# Nanobody design review: a bacterial polymerase nucleotidyl transferase domain-containing protein

The starting design is a 118-residue nanobody modelled against a bacterial polymerase nucleotidyl transferase domain-containing protein. All structures and rankings here are computed, and none has been tested by experiment.

Target: MPRLEKREEILEKLGELKPLLKQEYGVVKLGLFGSVAWGDNTEDSDVDILIEVQRPKFTLFDFVGLKQFLEEKLNCKVDLVMERAIKPRLRKSIFSEVIYV

Starting nanobody: QVQLQESGGGLVQPGGSLRLSCIASGRTFSINAMGWFRQVPGKERTFVSGILLDDGSSYYVNSVKGRFTISRDRAKNTVYLQMNSLKPEDTAVYYCAAEDREIWQFYWGQGTQVTVSS

Predicted starting complex, target first:
């Protein structure tokens, strides 16, 4: 049976954070995918988060800082994925399952 | 290849200060940002602070804002981390990192130990 309680908690928190992420990091798309999105996670599962950023000087330091910020706010491990960094053969699979906030 | 050399770590009492330095050498033309991570044994390296080399824009994890200041000397490919009001929870190995804008990867230093203890 799908574990949807964690999914709904994460989606709510991401929705609340989205305005801040846009302002501070230039995040224009924010979504949940992977096992938490579809309810087949364990308690120790990473939360897979997809972002698209529109900011001219977004660095790898911004990326790791954002990952760390999300881990603190969500109180769980985050696997953060930038849209532009998705391997071509995985794009269709990821975009077919992502839940945007 | 890029080599990073850290210095400035040590033992200090709570409330004290340390200044870390990191010099980048080698093929540095593609390095656009540098910064610091820290690691406690048994845990992943975590972000502390970063700075853009071209304009000096800086970033901090919340737990160090107001206490740590990152700066750079662009001509020397050097960054500094001024660490004030140190707390025991700041105890870690501090690693310098440099971002290569062409390959979207960090170069890493060897690390320097910072220990905050009474």
């Amino acid at each position: 049976m799908p574990r949807l309680e964690k999914r709904e908690e994460i989606l709510e928190k991401l929705g609340e954070l989205k305005p801040l992420l846009k302002q501070e990091y230039g995040v224009v798309k924010l979504g949940l995918f992977g096992s938490v999105a579809w309810g087949d996670n364990t308690e120790d599962s990473d939360v897979d988060i997809l972002i698209e950023v529109q900011r001219p000087k977004f660095t790898l330091f911004d990326f790791v800082g954002l990952k760390q910020f999300l881990e603190e706010k969500l109180n769980c491990k985050v696997d953060l994925v930038m849209e532009r960094a998705i391997k071509p053969r995985l794009r269709k699979s990821i975009f077919s399952e992502v839940i945007y906030v | 290849q890029v080599q990073l050399q850290e210095s400035g770590g040590g033992l200090v009492q709570p409330g004290g200060s340390l200044r870390l330095s990191c010099i980048a050498s080698g093929r540095t033309f593609s390095i656009n940002a540098m910064g610091w991570f820290r690691q406690v044994p048994g845990k992943e390296r975590t972000f502390v602070s970063g700075i853009l080399l071209d304009d000096g824009s800086s970033y901090y994890v919340n737990s160090v804002k107001g206490r740590f200041t990152i700066s750079r000397d662009r001509a020397k490919n050097t960054v500094y981390l001024q660490m004030n009001s140190l707390k025991p929870e700041d105890t870690a190995v501090y690693y310098c990192a440099a971002e290569d804008r062409e390959i979207w990867q960090f170069y890493w230093g060897q690390g320097t130990q910072v220990t905050v203890s009474s």

Numbering is sequential along each chain and follows no antibody scheme. Residues belong to the nanobody unless marked as the target's.

The nanobody sits across a target helix and the loop preceding it. Ala33, Phe37, Phe47, Ala97, Glu99 and Phe106 surround target Phe61, while CDR3 also covers target Thr59 and Leu60. In CDR2, Asp54 and Asp55 form salt bridges with target Lys57. Each design is compared with the parent sequence, the best so far.

## 1. Positions 97, 105 and 106

With leucine in place of Ala97, leucine in place of Gln105 and aspartate in place of Phe106, the design ranks lower. No reliable binding mode emerges. In the parent, Ala97 meets target Phe61, Gln105 grazes target Leu60, and Phe106 covers target Leu60, Phe61 and Val64. A charge against that hydrophobic patch is a plausible cause, though the substitutions cannot be separated.

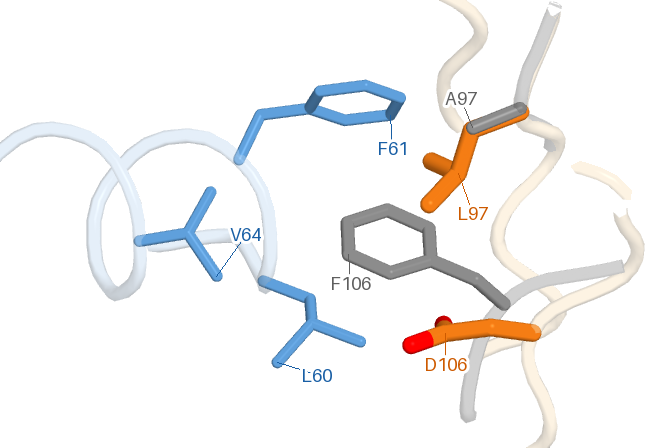
Asp106 and Leu97 are overlaid on the parent pose near target Leu60, Phe61 and Val64, with old side chains gray, new ones orange and target residues blue. Dashes in these pictures mark polar contacts in a single prediction; the text counts only contacts that most of the models share.

## 2. Position 59

Lysine in place of Tyr59 gives a far higher predicted affinity. The tyrosine rests against target Asp62, whereas the lysine hydrogen-bonds to the backbone of target Glu24 and lies along target Tyr25. Its long, flexible chain appears to reach a new anchor, outweighing the nearby positive charge of target Arg55. Elsewhere, Leu52 gains target Thr59 and Phe47 loses target Val64. This design becomes the parent sequence.

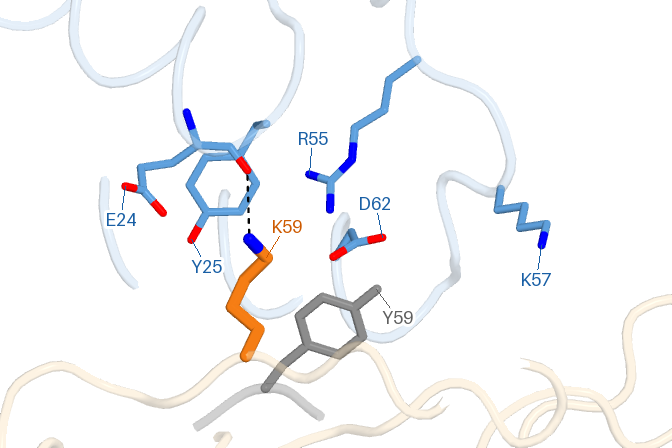
Lysine replaces Tyr59 near target Glu24, Tyr25, Arg55 and Asp62.

## 3. Position 106

Glycine in place of Phe106 ranks far lower. The ring's contacts with target Leu60, Phe61 and Val64 are removed, and the complex can no longer be modelled with confidence. Covering this nonpolar face of the helix seems to require a substantial side chain.

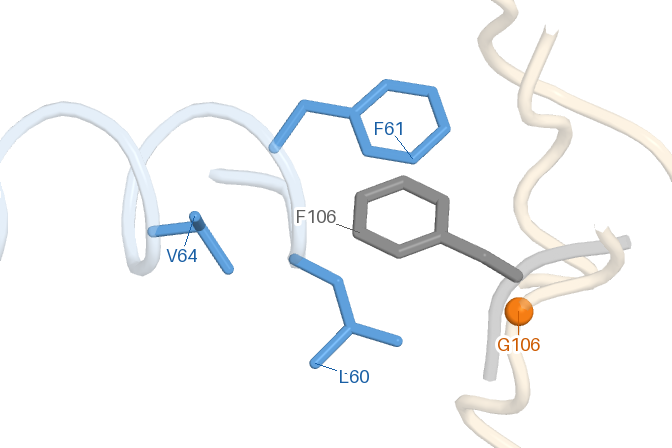
Glycine replaces Phe106 beside target Leu60, Phe61 and Val64.

## 4. Positions 50, 57 and 103

Aspartate in place of Gly50, glutamate in place of Ser57 and leucine in place of Ile103 together rank higher. Gly50 only brushes target Phe61, but Asp50 sits against it, despite the neighbouring negative charge of target Asp62. Positions 57 and 103 have no lasting contact before or after. Arg45 gains a backbone hydrogen bond to target Gln68, while Leu52 loses target Thr59 and Phe106 loses target Val64. Closer packing may help, but no single substitution can be credited. All three carry forward.

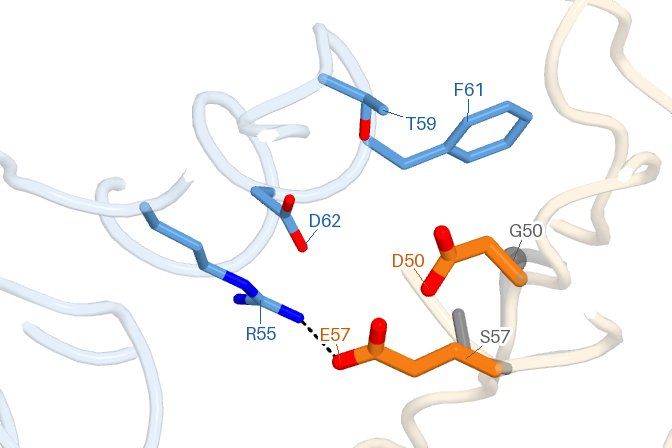
Asp50 and Glu57 replace glycine and serine, shown with target Arg55, Thr59, Phe61 and Asp62.

## 5. Positions 32, 50 and 55

Predicted affinity is lower with lysine in place of Asn32, tryptophan in place of Asp50 and tryptophan in place of Asp55. Position 32 stays peripheral, and Trp50 contacts target Phe61 and Asp62. Trp55 leans on target Lys57 but cannot pair with its charge, and Asp54 loses its salt bridge too. Those losses may outweigh the added aromatic surface, although the Arg45 bond to target Gln68 also disappears.

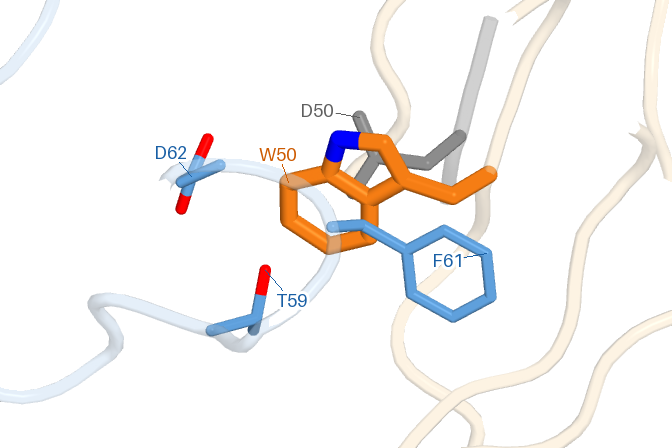
Tryptophan replaces Asp50 near target Thr59, Phe61 and Asp62.

## 6. Positions 33, 50 and 59

A design with phenylalanine in place of Ala33, phenylalanine in place of Asp50 and tryptophan in place of Lys59 ranks far lower. Its placement on the target is uncertain. Ala33 and Asp50 already touch target Phe61, so larger rings may crowd it. Tryptophan also removes the amine that, in this parent, bonds to the target Glu24 backbone and pairs with target Asp62.

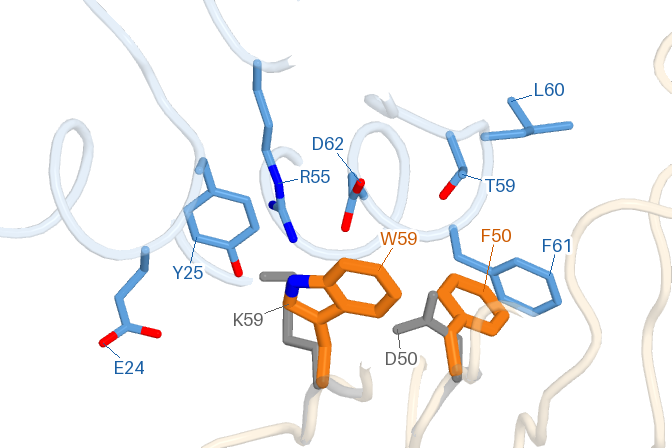
Phe50 and Trp59 are overlaid on the parent pose near target Glu24, Tyr25, Phe61 and Asp62.

## 7. Positions 32, 55 and 104

Threonine in place of Asn32, glutamine in place of Asp55 and threonine in place of Trp104 lower the predicted affinity. Thr32 and Gln55 make no persistent contact, and neither position 54 nor 55 now pairs with target Lys57. Where Trp104 covers target Thr59 and Leu60, threonine only skims the leucine. Lost charge pairing and lost packing could both contribute.

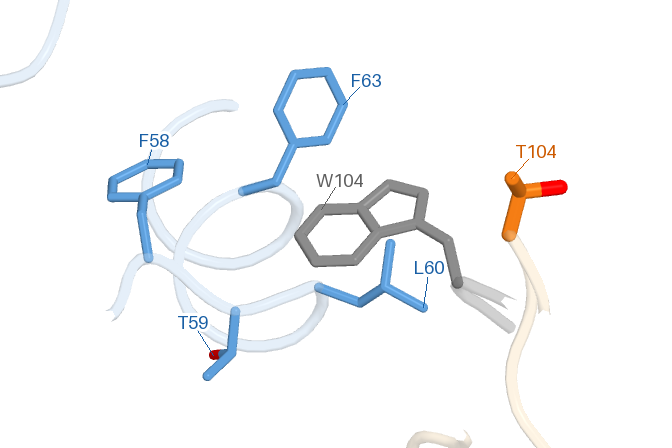
Threonine replaces Trp104 near target Phe58, Thr59, Leu60 and Phe63.

## 8. Position 52

Lysine in place of Leu52 leaves the ranking about level. It keeps the contact with target Lys57 and adds a salt bridge to target Asp62, but approaches the positive target Arg55. Arg45 and Thr46 also let go of target Gln68. Gains and losses appear to cancel, and the parent sequence stays.

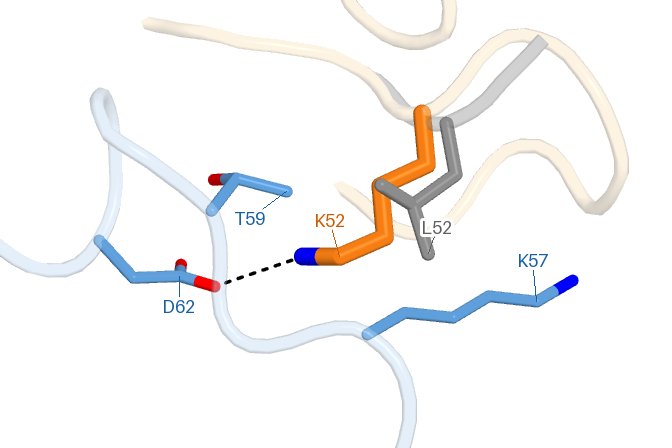
Lysine replaces Leu52 among target Lys57, Thr59 and Asp62.

## 9. Position 30

Predicted affinity is essentially unchanged with arginine in place of Ser30. Neither side chain engages the target consistently, which probably explains the indifference. Ser30 is retained.

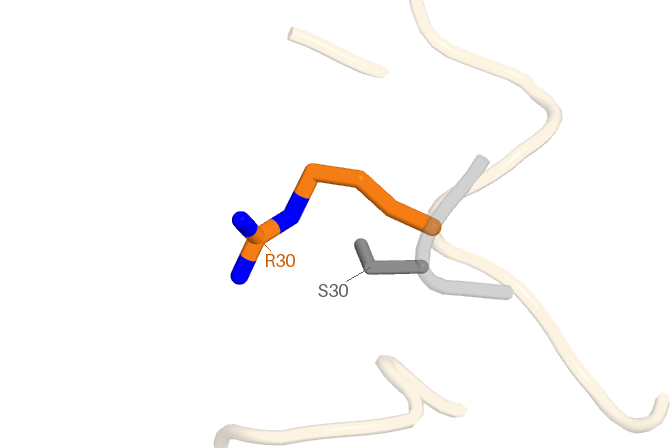
Arginine replaces Ser30, with no target residue close enough to draw.

## 10. Positions 50, 57 and 59

Glycine in place of Asp50, serine in place of Glu57 and tyrosine in place of Lys59 rank far lower. Position 50 recedes from target Phe61, and Tyr59 returns to target Asp62, giving up target Glu24 and Tyr25. This is the starting sequence plus Leu103, so the leucine alone seems unable to sustain the earlier gains. The drop fits the value of Lys59 seen in design 2.

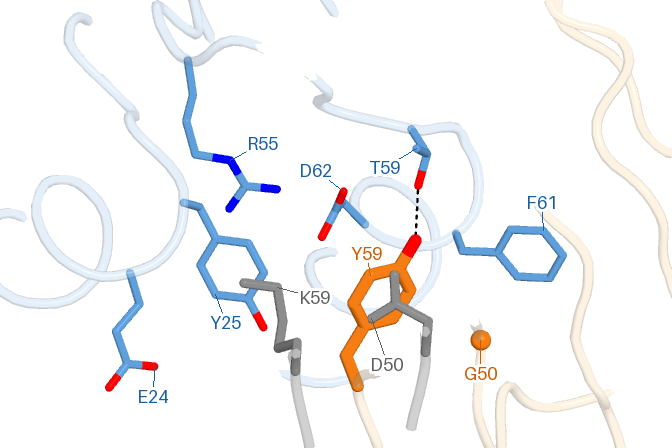
Tyr59 and Gly50 replace lysine and aspartate near target Glu24, Tyr25, Phe61 and Asp62.

## 11. Position 32

With phenylalanine in place of Asn32, predicted affinity is higher. Asparagine makes only glancing contact with target Thr59, while the ring lies against both target Thr59 and Lys57. Their side chains offer nonpolar carbon as well as polar groups, and the broad ring probably buries surface that asparagine leaves open. This design is the new parent sequence.

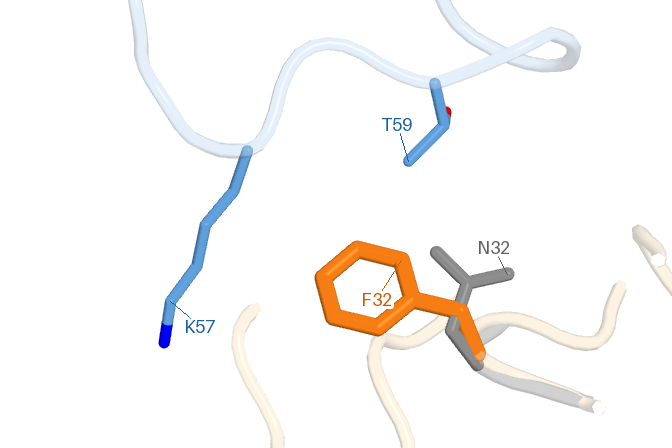
Phenylalanine replaces Asn32 beside target Lys57 and Thr59.

## 12. Position 97

Tyrosine in place of Ala97 ranks far lower. Alanine fits against target Phe61, but tyrosine meets target Leu60 instead, and the nanobody moves. Ala33 and Phe37 lose target Phe61. New polar contacts, from Asp50 to target Thr59 and Glu57 to target Lys57, do not compensate. The tyrosine likely takes space that the target's ring needs.

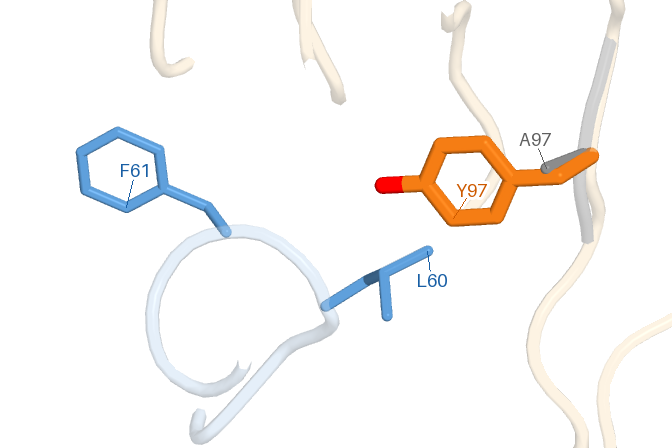
Tyrosine replaces Ala97 near target Leu60 and Phe61, with the parent overlaid on the new pose.

## 13. Position 98

The design with tryptophan in place of Ala98 ranks about the same. Both residues only graze target Phe61, although Phe106 regains target Val64. Unlike its neighbour, this position seems to direct bulk away from the interface. The substitution is not kept.

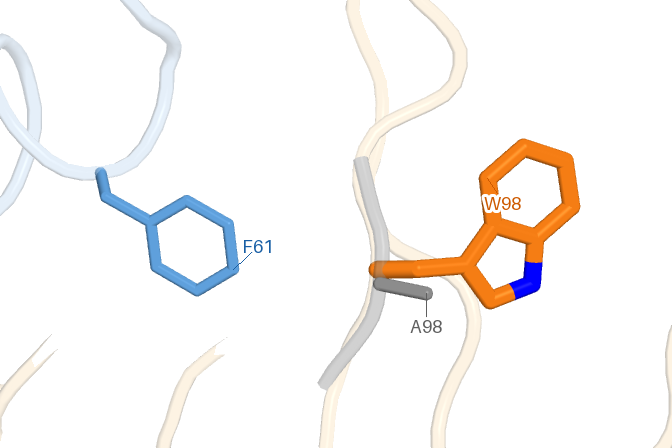
Tryptophan replaces Ala98 near target Phe61.

## 14. Position 99

Predicted affinity is far lower with tyrosine in place of Glu99. The glutamate runs along target Thr59, Leu60 and Phe61 and hydrogen-bonds to the target Leu60 backbone. With tyrosine, no dependable pose is found. Exposed backbone amides at the start of a helix suit a carboxylate, and a bulky ring probably cannot fill that role.

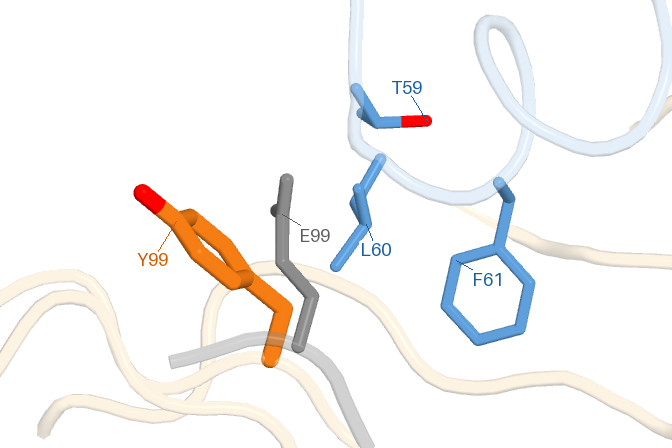
Tyr99 is overlaid on the parent pose beside target Thr59, Leu60 and Phe61.

## 15. Position 99

Aspartate in place of Glu99 ranks far lower. It keeps the backbone hydrogen bond and the contacts with target Leu60 and Phe61, but loses target Thr59. Phe32 also loses target Lys57, Phe47 loses target Gly65, and Lys59 trades its bond to target Glu24 for a salt bridge with target Asp62. The shorter chain may hold its bond only by straining the surrounding fit, so length appears to matter alongside charge.

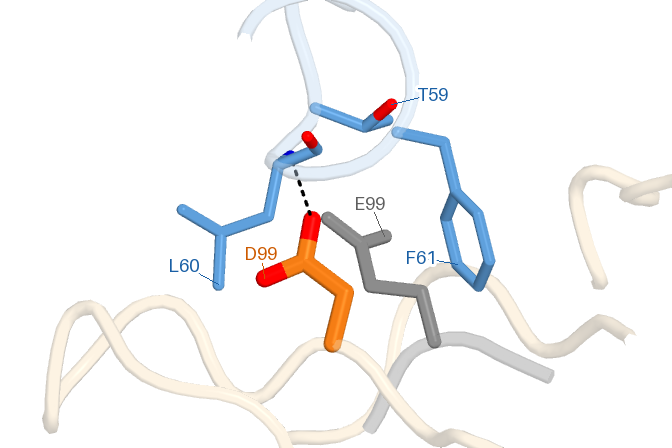
Aspartate replaces Glu99 beside target Thr59, Leu60 and Phe61.

## 16. Positions 54, 55 and 97

With glutamine in place of Asp54, glycine in place of Asp55 and tryptophan in place of Ala97, the ranking is far lower. The model settles on no trustworthy arrangement. The charges that pair with target Lys57 are gone, and a large ring replaces the methyl beside target Phe61. Design 12 suggests that bulk at 97 could suffice, but its share is not isolated here.

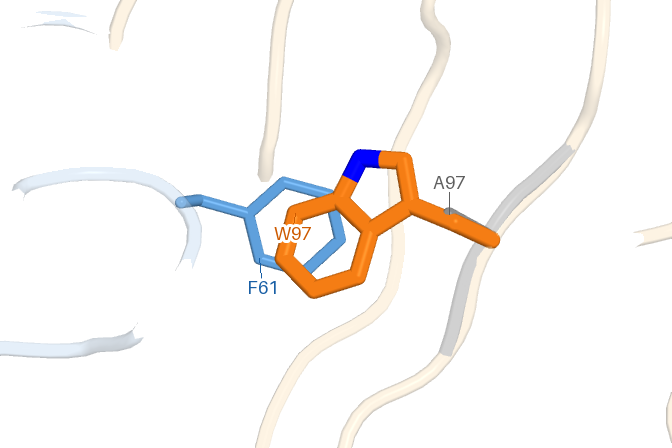
Trp97 is overlaid on the parent pose beside target Phe61.

## 17. Position 35

Glutamate in place of Gly35 brings a far lower predicted affinity. Glycine lightly touches target Phe61, whereas glutamate contacts target Leu60 in a displaced complex. Ala33 and Phe37 lose target Phe61, and Phe32 loses target Lys57. The rearrangement resembles design 12, suggesting that Gly35 also leaves room for the target's ring, where a charge would be poorly accommodated.

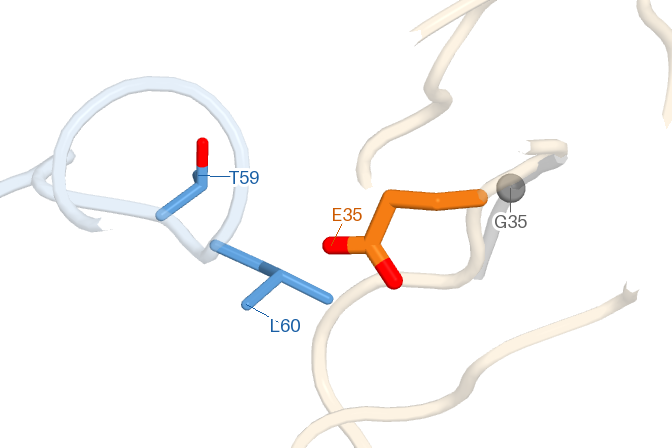
Glutamate replaces Gly35 near target Thr59 and Leu60, with the parent overlaid on the new pose.

## 18. Position 101

Serine in place of Arg101 ranks lower. Arginine hydrogen-bonds to the backbone of target Pro56 and Phe58, while serine, apparently too short, makes no stable contact. Phe32 also loses target Lys57 and Thr59, so the arginine may help hold the target loop against that ring.

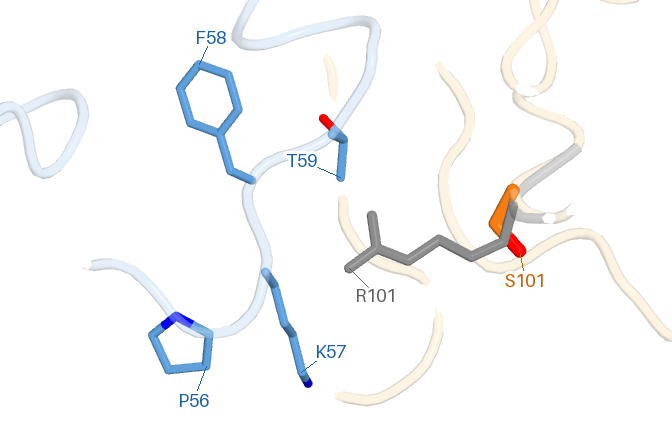
Serine replaces Arg101 near target Pro56, Lys57, Phe58 and Thr59.

## 19. Position 106

The design carrying serine in place of Phe106 ranks far lower. The ring no longer covers target Leu60 and Phe61, and the docking becomes unreliable. Together with the glycine result, this points to a need for hydrophobic bulk here.

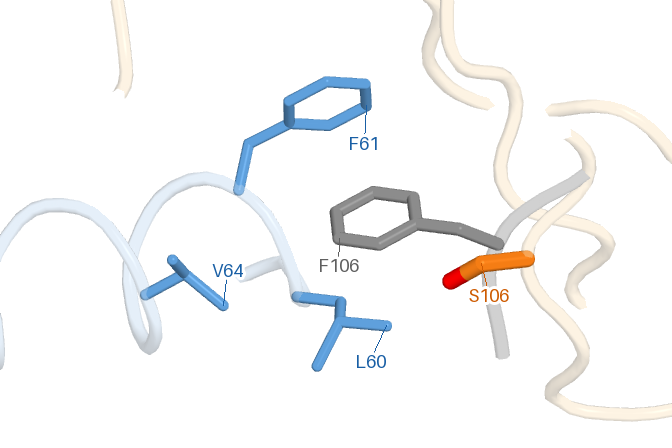
Ser106 is overlaid on the parent pose near target Leu60, Phe61 and Val64.

## The best design and what the target wants

Design 11 is the best overall, ranking far higher than the start with a confidently predicted interface. It carries Phe32, Asp50, Glu57, Lys59 and Leu103.

Final nanobody: QVQLQESGGGLVQPGGSLRLSCIASGRTFSIFAMGWFRQVPGKERTFVSDILLDDGESKYVNSVKGRFTISRDRAKNTVYLQMNSLKPEDTAVYYCAAEDRELWQFYWGQGTQVTVSS

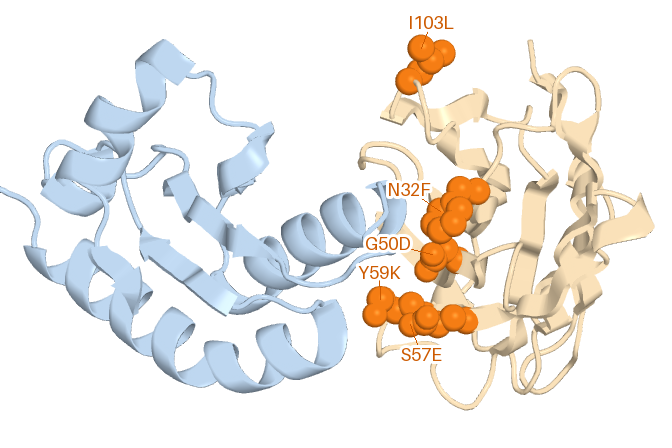
The final complex shows the target in pale blue, the nanobody in pale orange and side chains that differ from the start as orange spheres.

The predictions favor a fitted, largely hydrophobic pocket for target Phe61, with target Leu60 covered alongside it. Phe37, Phe47 and Phe106 supply aromatic walls, while Gly35 and Ala97 appear to leave the necessary room. Ala33 lines the pocket and Trp104 covers its edge, though neither is tested alone. Position 99 favors glutamate, for both its reach and its bond to the target Leu60 backbone.

Around this core, the predictions favor lysine at 59 reaching target Glu24 and Tyr25, phenylalanine at 32 against target Lys57 and Thr59, and arginine at 101 bonding to the target loop's backbone. The aspartates at 54 and 55 suit target Lys57, although they are only changed in combinations. Asp50, Glu57 and Leu103 are supported as a group. The substitutions tried at 30, 52 and 98 make little difference.

The changes to avoid, on these predictions, are bulk at 97, a long charged side chain at 35, a shorter or aromatic residue at 99, a short one at 101, and loss of the ring at 106.